Substitutions in a nanobody designed against a Pontibacter STAS/SEC14 domain-containing protein

The target was a STAS/SEC14 domain-containing protein from Pontibacter, possibly a single domain of it. The site combined strands bearing aromatic, aliphatic and acidic side chains with a helix and loop near the C-terminus. All structures described here, like all gains, losses and neutral effects, were computed rather than measured.

Target sequence: MFEFENSYLLLWVDTTIHLMYSDWLRPVTTEEYREGNNLLLEQLREKDIQNWIADSSRLGDISQEDEKWTLQEFVPALAASNLLKLARIGGEDTGSHAKFEQFVKRAEPIYIGNIQVRQFITYKEAADWVGEIPV

Starting nanobody sequence: EVQLVESGGGLVQPGGSLTLSCAASGSTDSIFIMAWYRQAPGKKRELVAGITSGGSTTYMDSVKGRFTISRDNAKNSVYLQMNSLRAEDTAVYYCAALSFEGRPRYYWGQGTLVTVSS

A model of the two together, with the target as the first chain:
Amino acid sequence: MFEFENSYLLLWVDTTIHLMYSDWLRPVTTEEYREGNNLLLEQLREKDIQNWIADSSRLGDISQEDEKWTLQEFVPALAASNLLKLARIGGEDTGSHAKFEQFVKRAEPIYIGNIQVRQFITYKEAADWVGEIPV
Amino acid sequence: EVQLVESGGGLVQPGGSLTLSCAASGSTDSIFIMAWYRQAPGKKRELVAGITSGGSTTYMDSVKGRFTISRDNAKNSVYLQMNSLRAEDTAVYYCAALSFEGRPRYYWGQGTLVTVSS
């Protein structure tokens, strides 16, 4: 089991159950965004992580520059990992939910067929979904 | 916080059967996984079987086909049916729950002794 926490990111990995959990603890600078996402990718490369519960509810909106980096650098690296399911917790804000869905539509061609991505309001819903057997 | 109450341990003959039960109470809506671990004297604690809230199961190789984990979501309970017991299954068995209350946290039961005596 691996755990890391700094002022803006909590990261937790349990390889015996192939699970990563992350929580953005506040809005971040571009530098912090890149640093935090590179730590997440490092775990995805080094460990057999198949399910990821990602709490981004406190991250807020990211800049267009960071969104472009995510699409061009983060998403392709994610698609090369062992990940099967990503459950994003975005909170109750419908605006944030819609922005994430628009991003997913742009990113989906890069990971389609490999990774399923869904949003949830609660940890219980996210946990139930990552535990489902695909039909 | 989550509290775990275990039952069902005891002495059993080789080839016999035993059912372990574990009931969770408290902040149970955040439980992702319930599991059984075991620890024999002088050994590291090891995962025996686990079940997610969505029903996915995992088993250590040596118990596959002999042990069955199941859960009752309405009661927040997990069961371990242990069949065809062997001397090497002798251990203290622990119920565990992984919960997401603000951060991932494992909660542990007190343990129940299973002795398989030839």

Numbering is sequential along each chain and follows no antibody scheme; residues belong to the binder unless labelled as the target's. In the starting design, the first lead, CDR3 lay across the strands, CDR2 met the helix end at target D128 and G131, and F32 of CDR1 bridged the two surfaces.

G54M and S56R were made together in CDR2. G54 had only grazed target D128, G131 and E132, while S56 formed a backbone-to-backbone hydrogen bond with target G131. The variant was predicted to bind better and became the current lead. M54 packed against the residues glycine had grazed, and R56 lay along target G131 through P134. The longer side chains probably covered surface that had been left open.

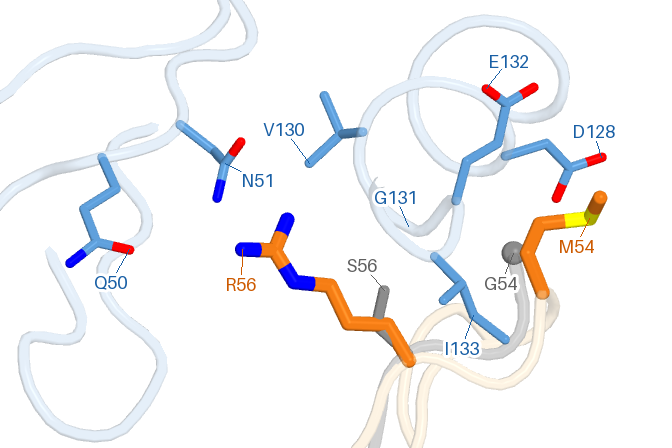
G54M and S56R near target D128, G131, E132 and I133, with old side chains in gray, new ones in orange and target residues in blue. Each close-up shows one of several predicted models, with close polar atoms joined by dashes; only those that persist from model to model count as bonds in the text.

F32V was paired with Y106H in CDR3. F32 had rested on target L19, A127 and G131; Y106 touched target M1 and W12 and hydrogen-bonded to target D14. Modeling suggested that the binder lost affinity. The pose shifted, V32 moved to target Y123, K124 and A127, and I33 left target I17. H106 kept the hydrogen bond, so poorer CDR1 packing on the strand side was one possible cause.

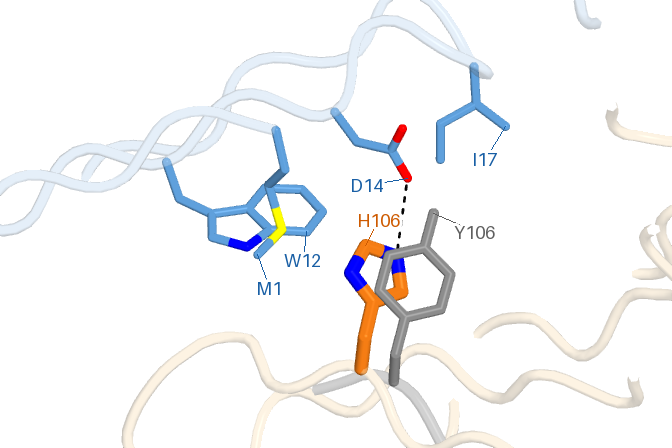
Y106H beside target M1, W12, D14 and I17.

T52N and R103W changed CDR2 and CDR3. T52 had hydrogen-bonded to the backbone of target G131, while R103 formed a salt bridge with target E5 and leaned on target L10. The variant showed greatly reduced predicted binding and could not be placed reliably on the target. Tryptophan cannot form the salt bridge, although either substitution could have been responsible.

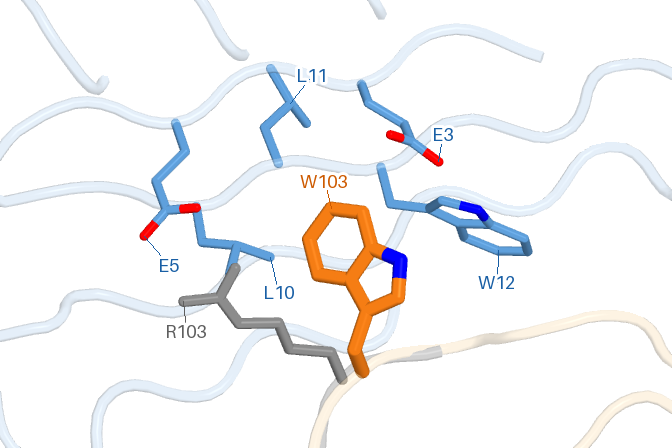
R103W with target E3, E5, L10 and W12.

I33V in CDR1 accompanied the reversion R56S. I33 had packed against target I17, and R56 against target G131 through P134. The computed effect on binding was strongly detrimental. V33 made no lasting contact, S56 merely brushed target G131 and I133, and T52 lost its packing on target G131. Shortening both side chains probably loosened two separate patches.

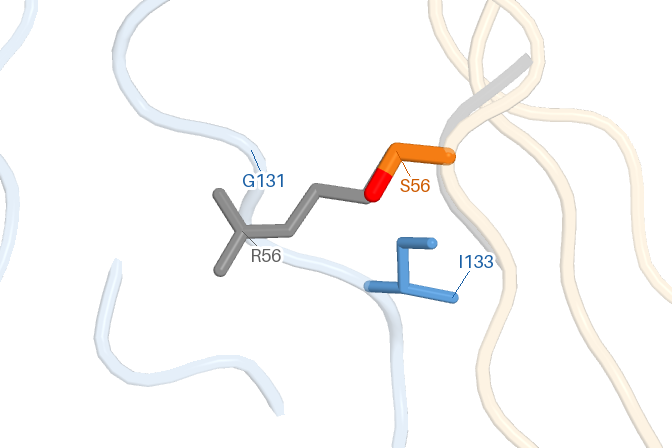
R56S near target G131 and I133, with the old binder laid onto the new pose.

I33Y, G55V and P104I altered all three CDRs. I33 had touched target I17, G55 had grazed target G131 and I133, and P104 sat against target W12 and Y21. Relative to the current lead, predicted affinity was lowered. Y33 and I104 kept the same partners, V55 found no stable one, and F32 lost target G131. These small contact changes did not clearly explain the result; replacing glycine and proline may have altered the loop shapes.

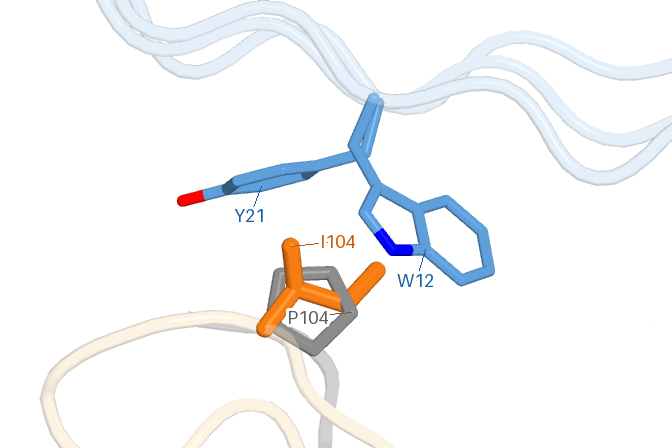
P104I against target W12 and Y21.

The reversion M54G removed the side chain covering target D128, G131 and E132. Applied to the current lead, it was predicted to disfavor binding. G54 retained only a light touch on target G131, and F32 lost its packing there. This single substitution showed that methionine contributed in its own right, probably by filling space over the helix end.

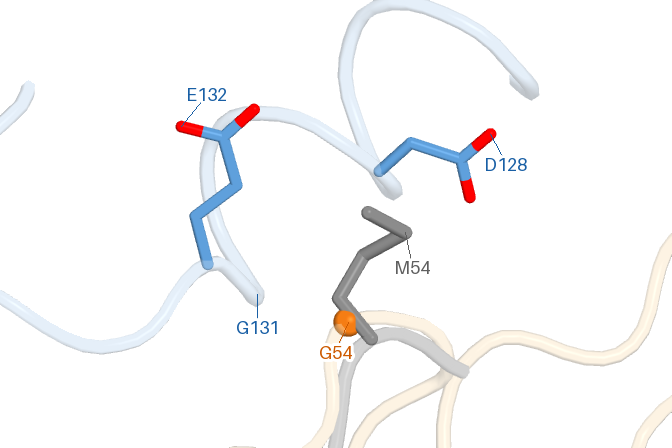
M54G beside target D128, G131 and E132.

D29S replaced a CDR1 aspartate in marginal contact with target K124. The variant was expected to bind about as well as the current lead and was not carried forward. S29 made no persistent contact, suggesting that any attraction between the aspartate and the lysine had added little.

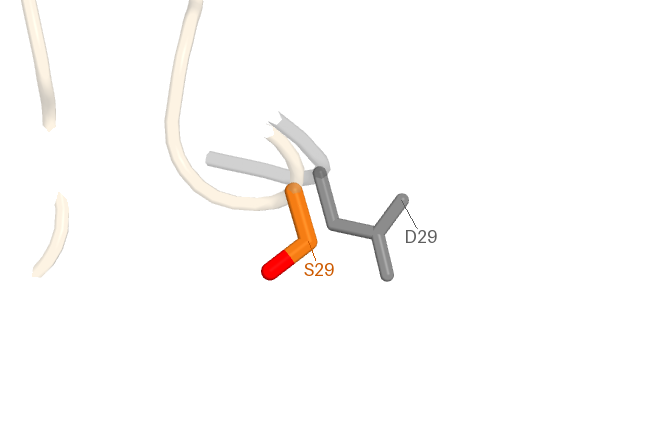
D29S, with no target residue close enough to be drawn.

T58E changed a CDR2 threonine that had no regular contact with the target. In the model, the binder gained affinity, and this variant became the current lead. E58 just reached target T16, I17 and H18. The longer, negatively charged side chain may have suited the polar groups around this turn, though such light contacts left the reason uncertain.

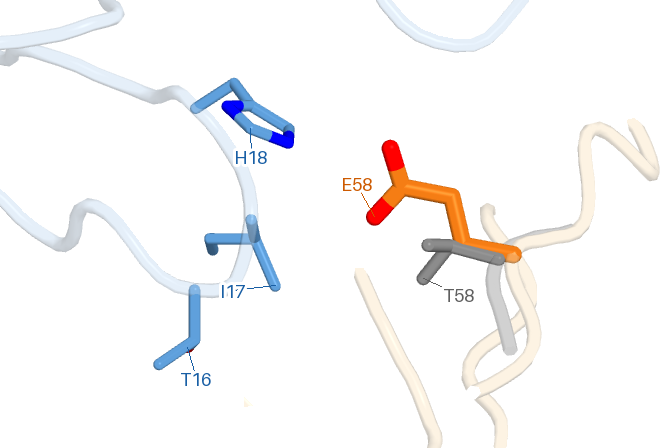
T58E near target T16, I17 and H18.

M54S put a small polar residue where methionine had packed against target D128, G131 and E132. The variant showed sharply reduced binding in the prediction. S54 reached only target D128, the pose shifted, and T52 and R56 lost their hydrogen bonds to the backbone of target G131 and V130, respectively. As with glycine, the missing bulk was the likely cause, with methionine apparently helping to seat its neighbors.

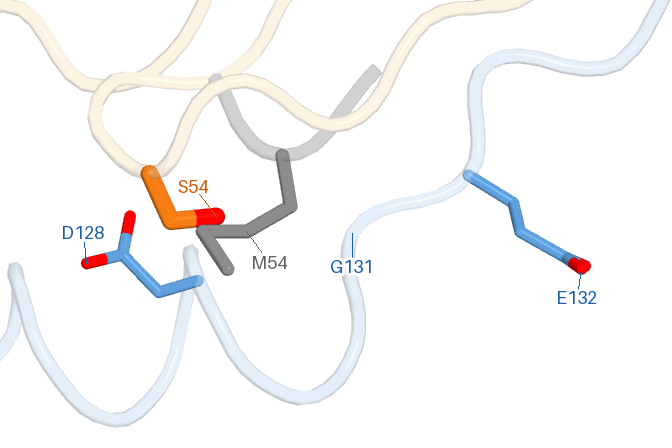
M54S beside target D128, G131 and E132.

F32M, I33T and R103T were combined. F32 had covered target L19, A127, V130 and G131, I33 touched target I17, and R103 formed salt bridges with target E3 and E5. The predicted effect was severely detrimental, and no dependable pose emerged. Losing hydrophobic bulk and charge pairing together was a plausible cause, but the contributions could not be separated.

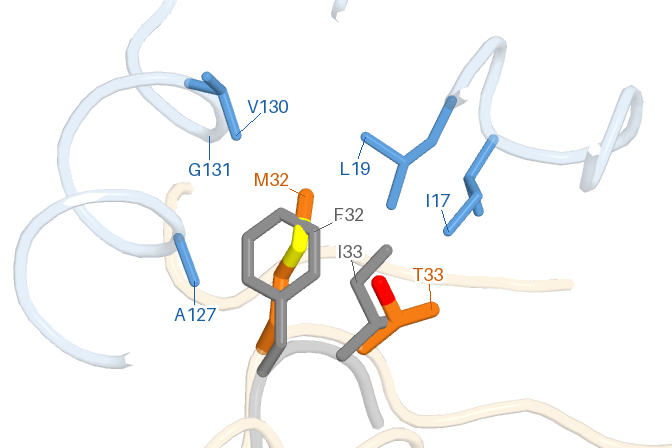
F32M and I33T with target I17, L19, A127, V130 and G131.

T52S and G55V both lay in CDR2. T52 had packed against target G131 and hydrogen-bonded to its backbone, while G55 skimmed target G131 and I133. Computed affinity fell far below that of the current lead. S52 kept the hydrogen bond without the packing, V55 only brushed target I133, and R56 lost target E132. The threonine methyl group, the backbone freedom of glycine, or both may have maintained the loop's fit.

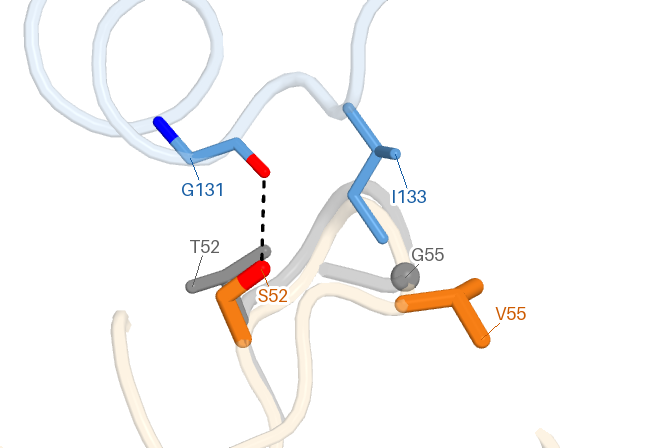
T52S and G55V near target G131 and I133.

T52S, M54S and Y106S introduced three serines. T52 and M54 had together covered target D128, G131 and E132, and Y106 had engaged target M1, W12 and D14. The combination was predicted to disfavor binding strongly. Its pose was too uncertain to assign contacts, but trimming side chains on both sides of the interface probably removed too much packing.

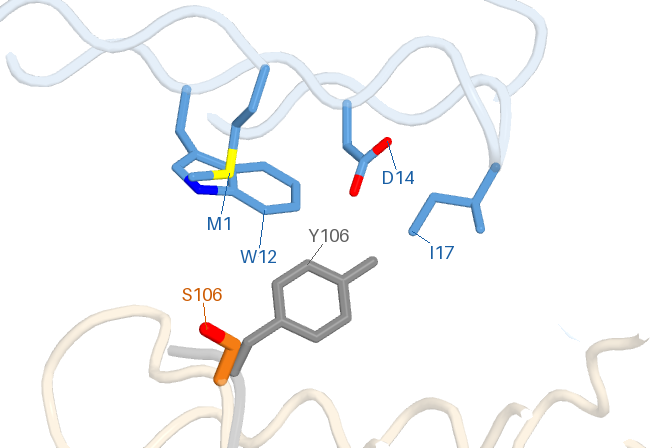
Y106S near target M1, W12 and D14, with the variant laid onto the earlier design's pose.

L98I and Y106H changed two CDR3 residues that rested on target W12, with Y106 also contacting target M1 and D14. The variant was predicted to bind much worse. I98 touched target W12 and D14, and H106 kept the tyrosine's partners and hydrogen bond, so local contacts did not explain the drop. Farther away, F32, M54 and F100 lost target L19, E132 and Y21, respectively, suggesting a subtly altered overall fit.

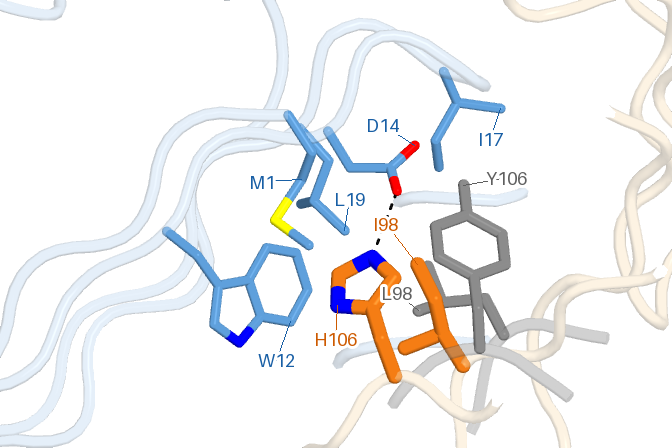
L98I and Y106H around target M1, W12 and D14.

M54S, R56S and P104V were tested together. M54 and R56 had covered the helix end and following loop, including a hydrogen bond from R56 to the backbone of target V130; P104 touched target W12 and Y21. Modeling indicated a large loss of affinity and gave no reliable pose. M54S had been very damaging alone, so the result said little about valine at position 104.

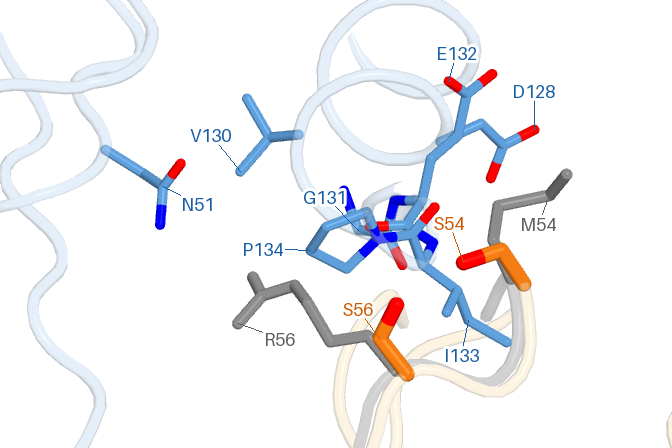
M54S and R56S near target D128 and V130 through P134, with the variant laid onto the earlier design's pose.

G55F, R56I and Y106F made three positions more hydrophobic. G55 had grazed target G131 and I133, R56 engaged target V130 through I133, and Y106 contacted target M1, W12 and D14. The variant showed much weaker predicted binding. In a shifted pose, F55 had no stable partner, I56 touched only target I133, and F106 only target M1. Neither I56 nor F106 could supply its predecessor's side-chain hydrogen bond, and new salt bridges from R103 to target D23 and D55 apparently did not compensate.

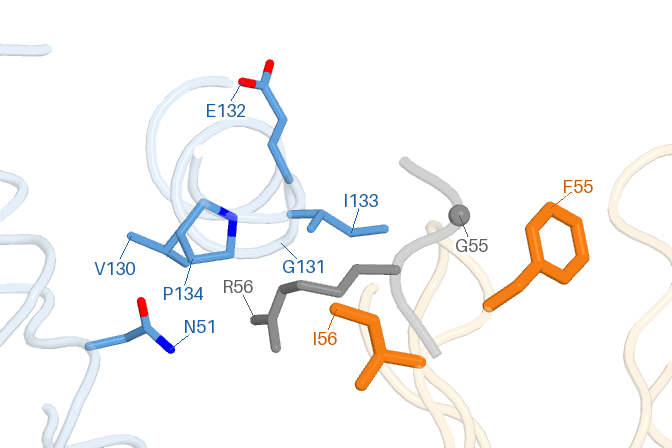
G55F and R56I near target N51 and V130 through P134.

M54L was joined by the reversions R56S and E58T. M54 and R56 had spanned target D128 and V130 through I133, while E58 lightly touched target T16, I17 and H18. The modeled effect on binding was highly unfavorable. L54 packed only against target D128, and T58 had no lasting contact. S56 hydrogen-bonded to the backbone of target G131, but T52 lost its hold there. Reduced reach across CDR2 was the likely explanation.

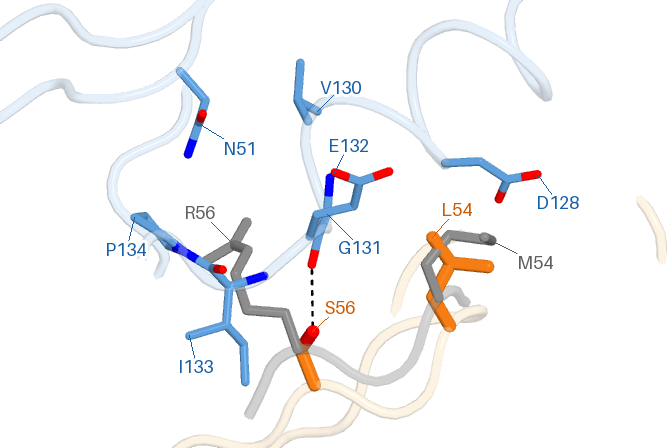
M54L and R56S near target D128 and V130 through P134.

E58H replaced the glutamate at the edge of target T16, I17 and H18. Relative to the current lead, predicted affinity was greatly lowered. H58 grazed only target T16, and R56 lost its packing on target G131 and I133. Glutamate thus outperformed both threonine and histidine, perhaps because its charge and flexibility helped position CDR2.

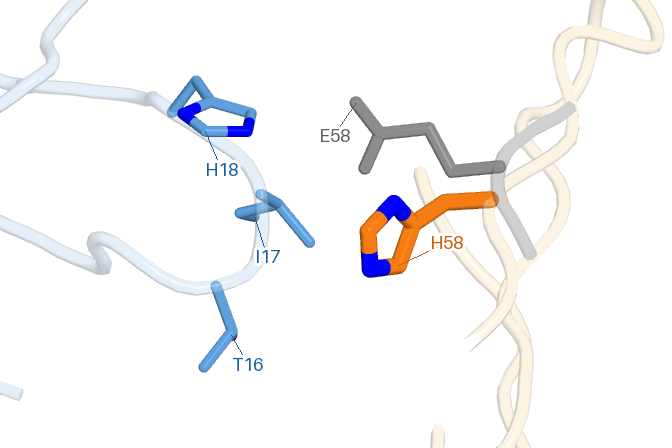
E58H near target T16, I17 and H18.

D29F was combined with F100M and E101D in CDR3. D29 had skimmed target K124, F100 packed against target Y21, I53 and Y123, and E101 had no regular partner. Applied to the current lead, the set was predicted to favor binding, and it was carried forward. F29 still only skimmed target K124, M100 packed against target I53 alone, and D101 brushed target Y123. These contacts did not explain the gain, and no single substitution could be credited.

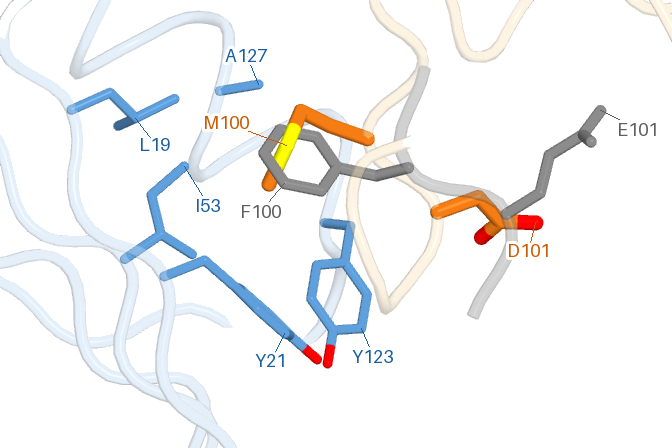
F100M and E101D near target Y21, I53 and Y123.

This variant was the best overall, carrying D29F, G54M, S56R, T58E, F100M and E101D. It was predicted to bind far better than the starting design, and its interface was modeled with confidence.

Final nanobody sequence: EVQLVESGGGLVQPGGSLTLSCAASGSTFSIFIMAWYRQAPGKKRELVAGITSMGRTEYMDSVKGRFTISRDNAKNSVYLQMNSLRAEDTAVYYCAALSMDGRPRYYWGQGTLVTVSS

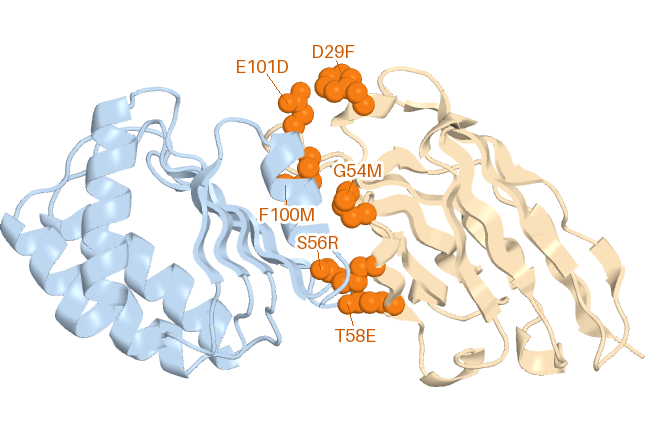
The whole final complex, with the target in pale blue, the binder in pale orange and side chains that differ from the start as orange spheres.

Taken together, the predictions favored a CDR2 that closely covered the target's helix end and C-terminal loop. Single substitutions gave the clearest support to a long, flexible methionine at position 54, over target D128, G131 and E132, and to glutamate at position 58, near target T16 through H18. Combined substitutions suggested keeping threonine at 52 and arginine at 56, each providing packing and a hydrogen bond to the target backbone, along with glycine at 55. S53 hydrogen-bonded to target D128 but was never varied.

Elsewhere, the favored designs placed hydrophobic F32 between target L19 and the helix, I33 on target I17, and L98 and P104 on target W12. They paired positively charged R103 with target E3 and E5, and used Y106 both to pack against target M1 and W12 and to hydrogen-bond to target D14. These positions were changed only in combinations, so their individual requirements remained less certain. Positions 29, 100 and 101 accepted change. The predictions argued against small residues at 54, histidine at 58, and combinations that shortened packing side chains, enlarged G55 or removed the charge of R103. Keeping a hydrogen bond did not preserve predicted affinity when the surrounding fit changed.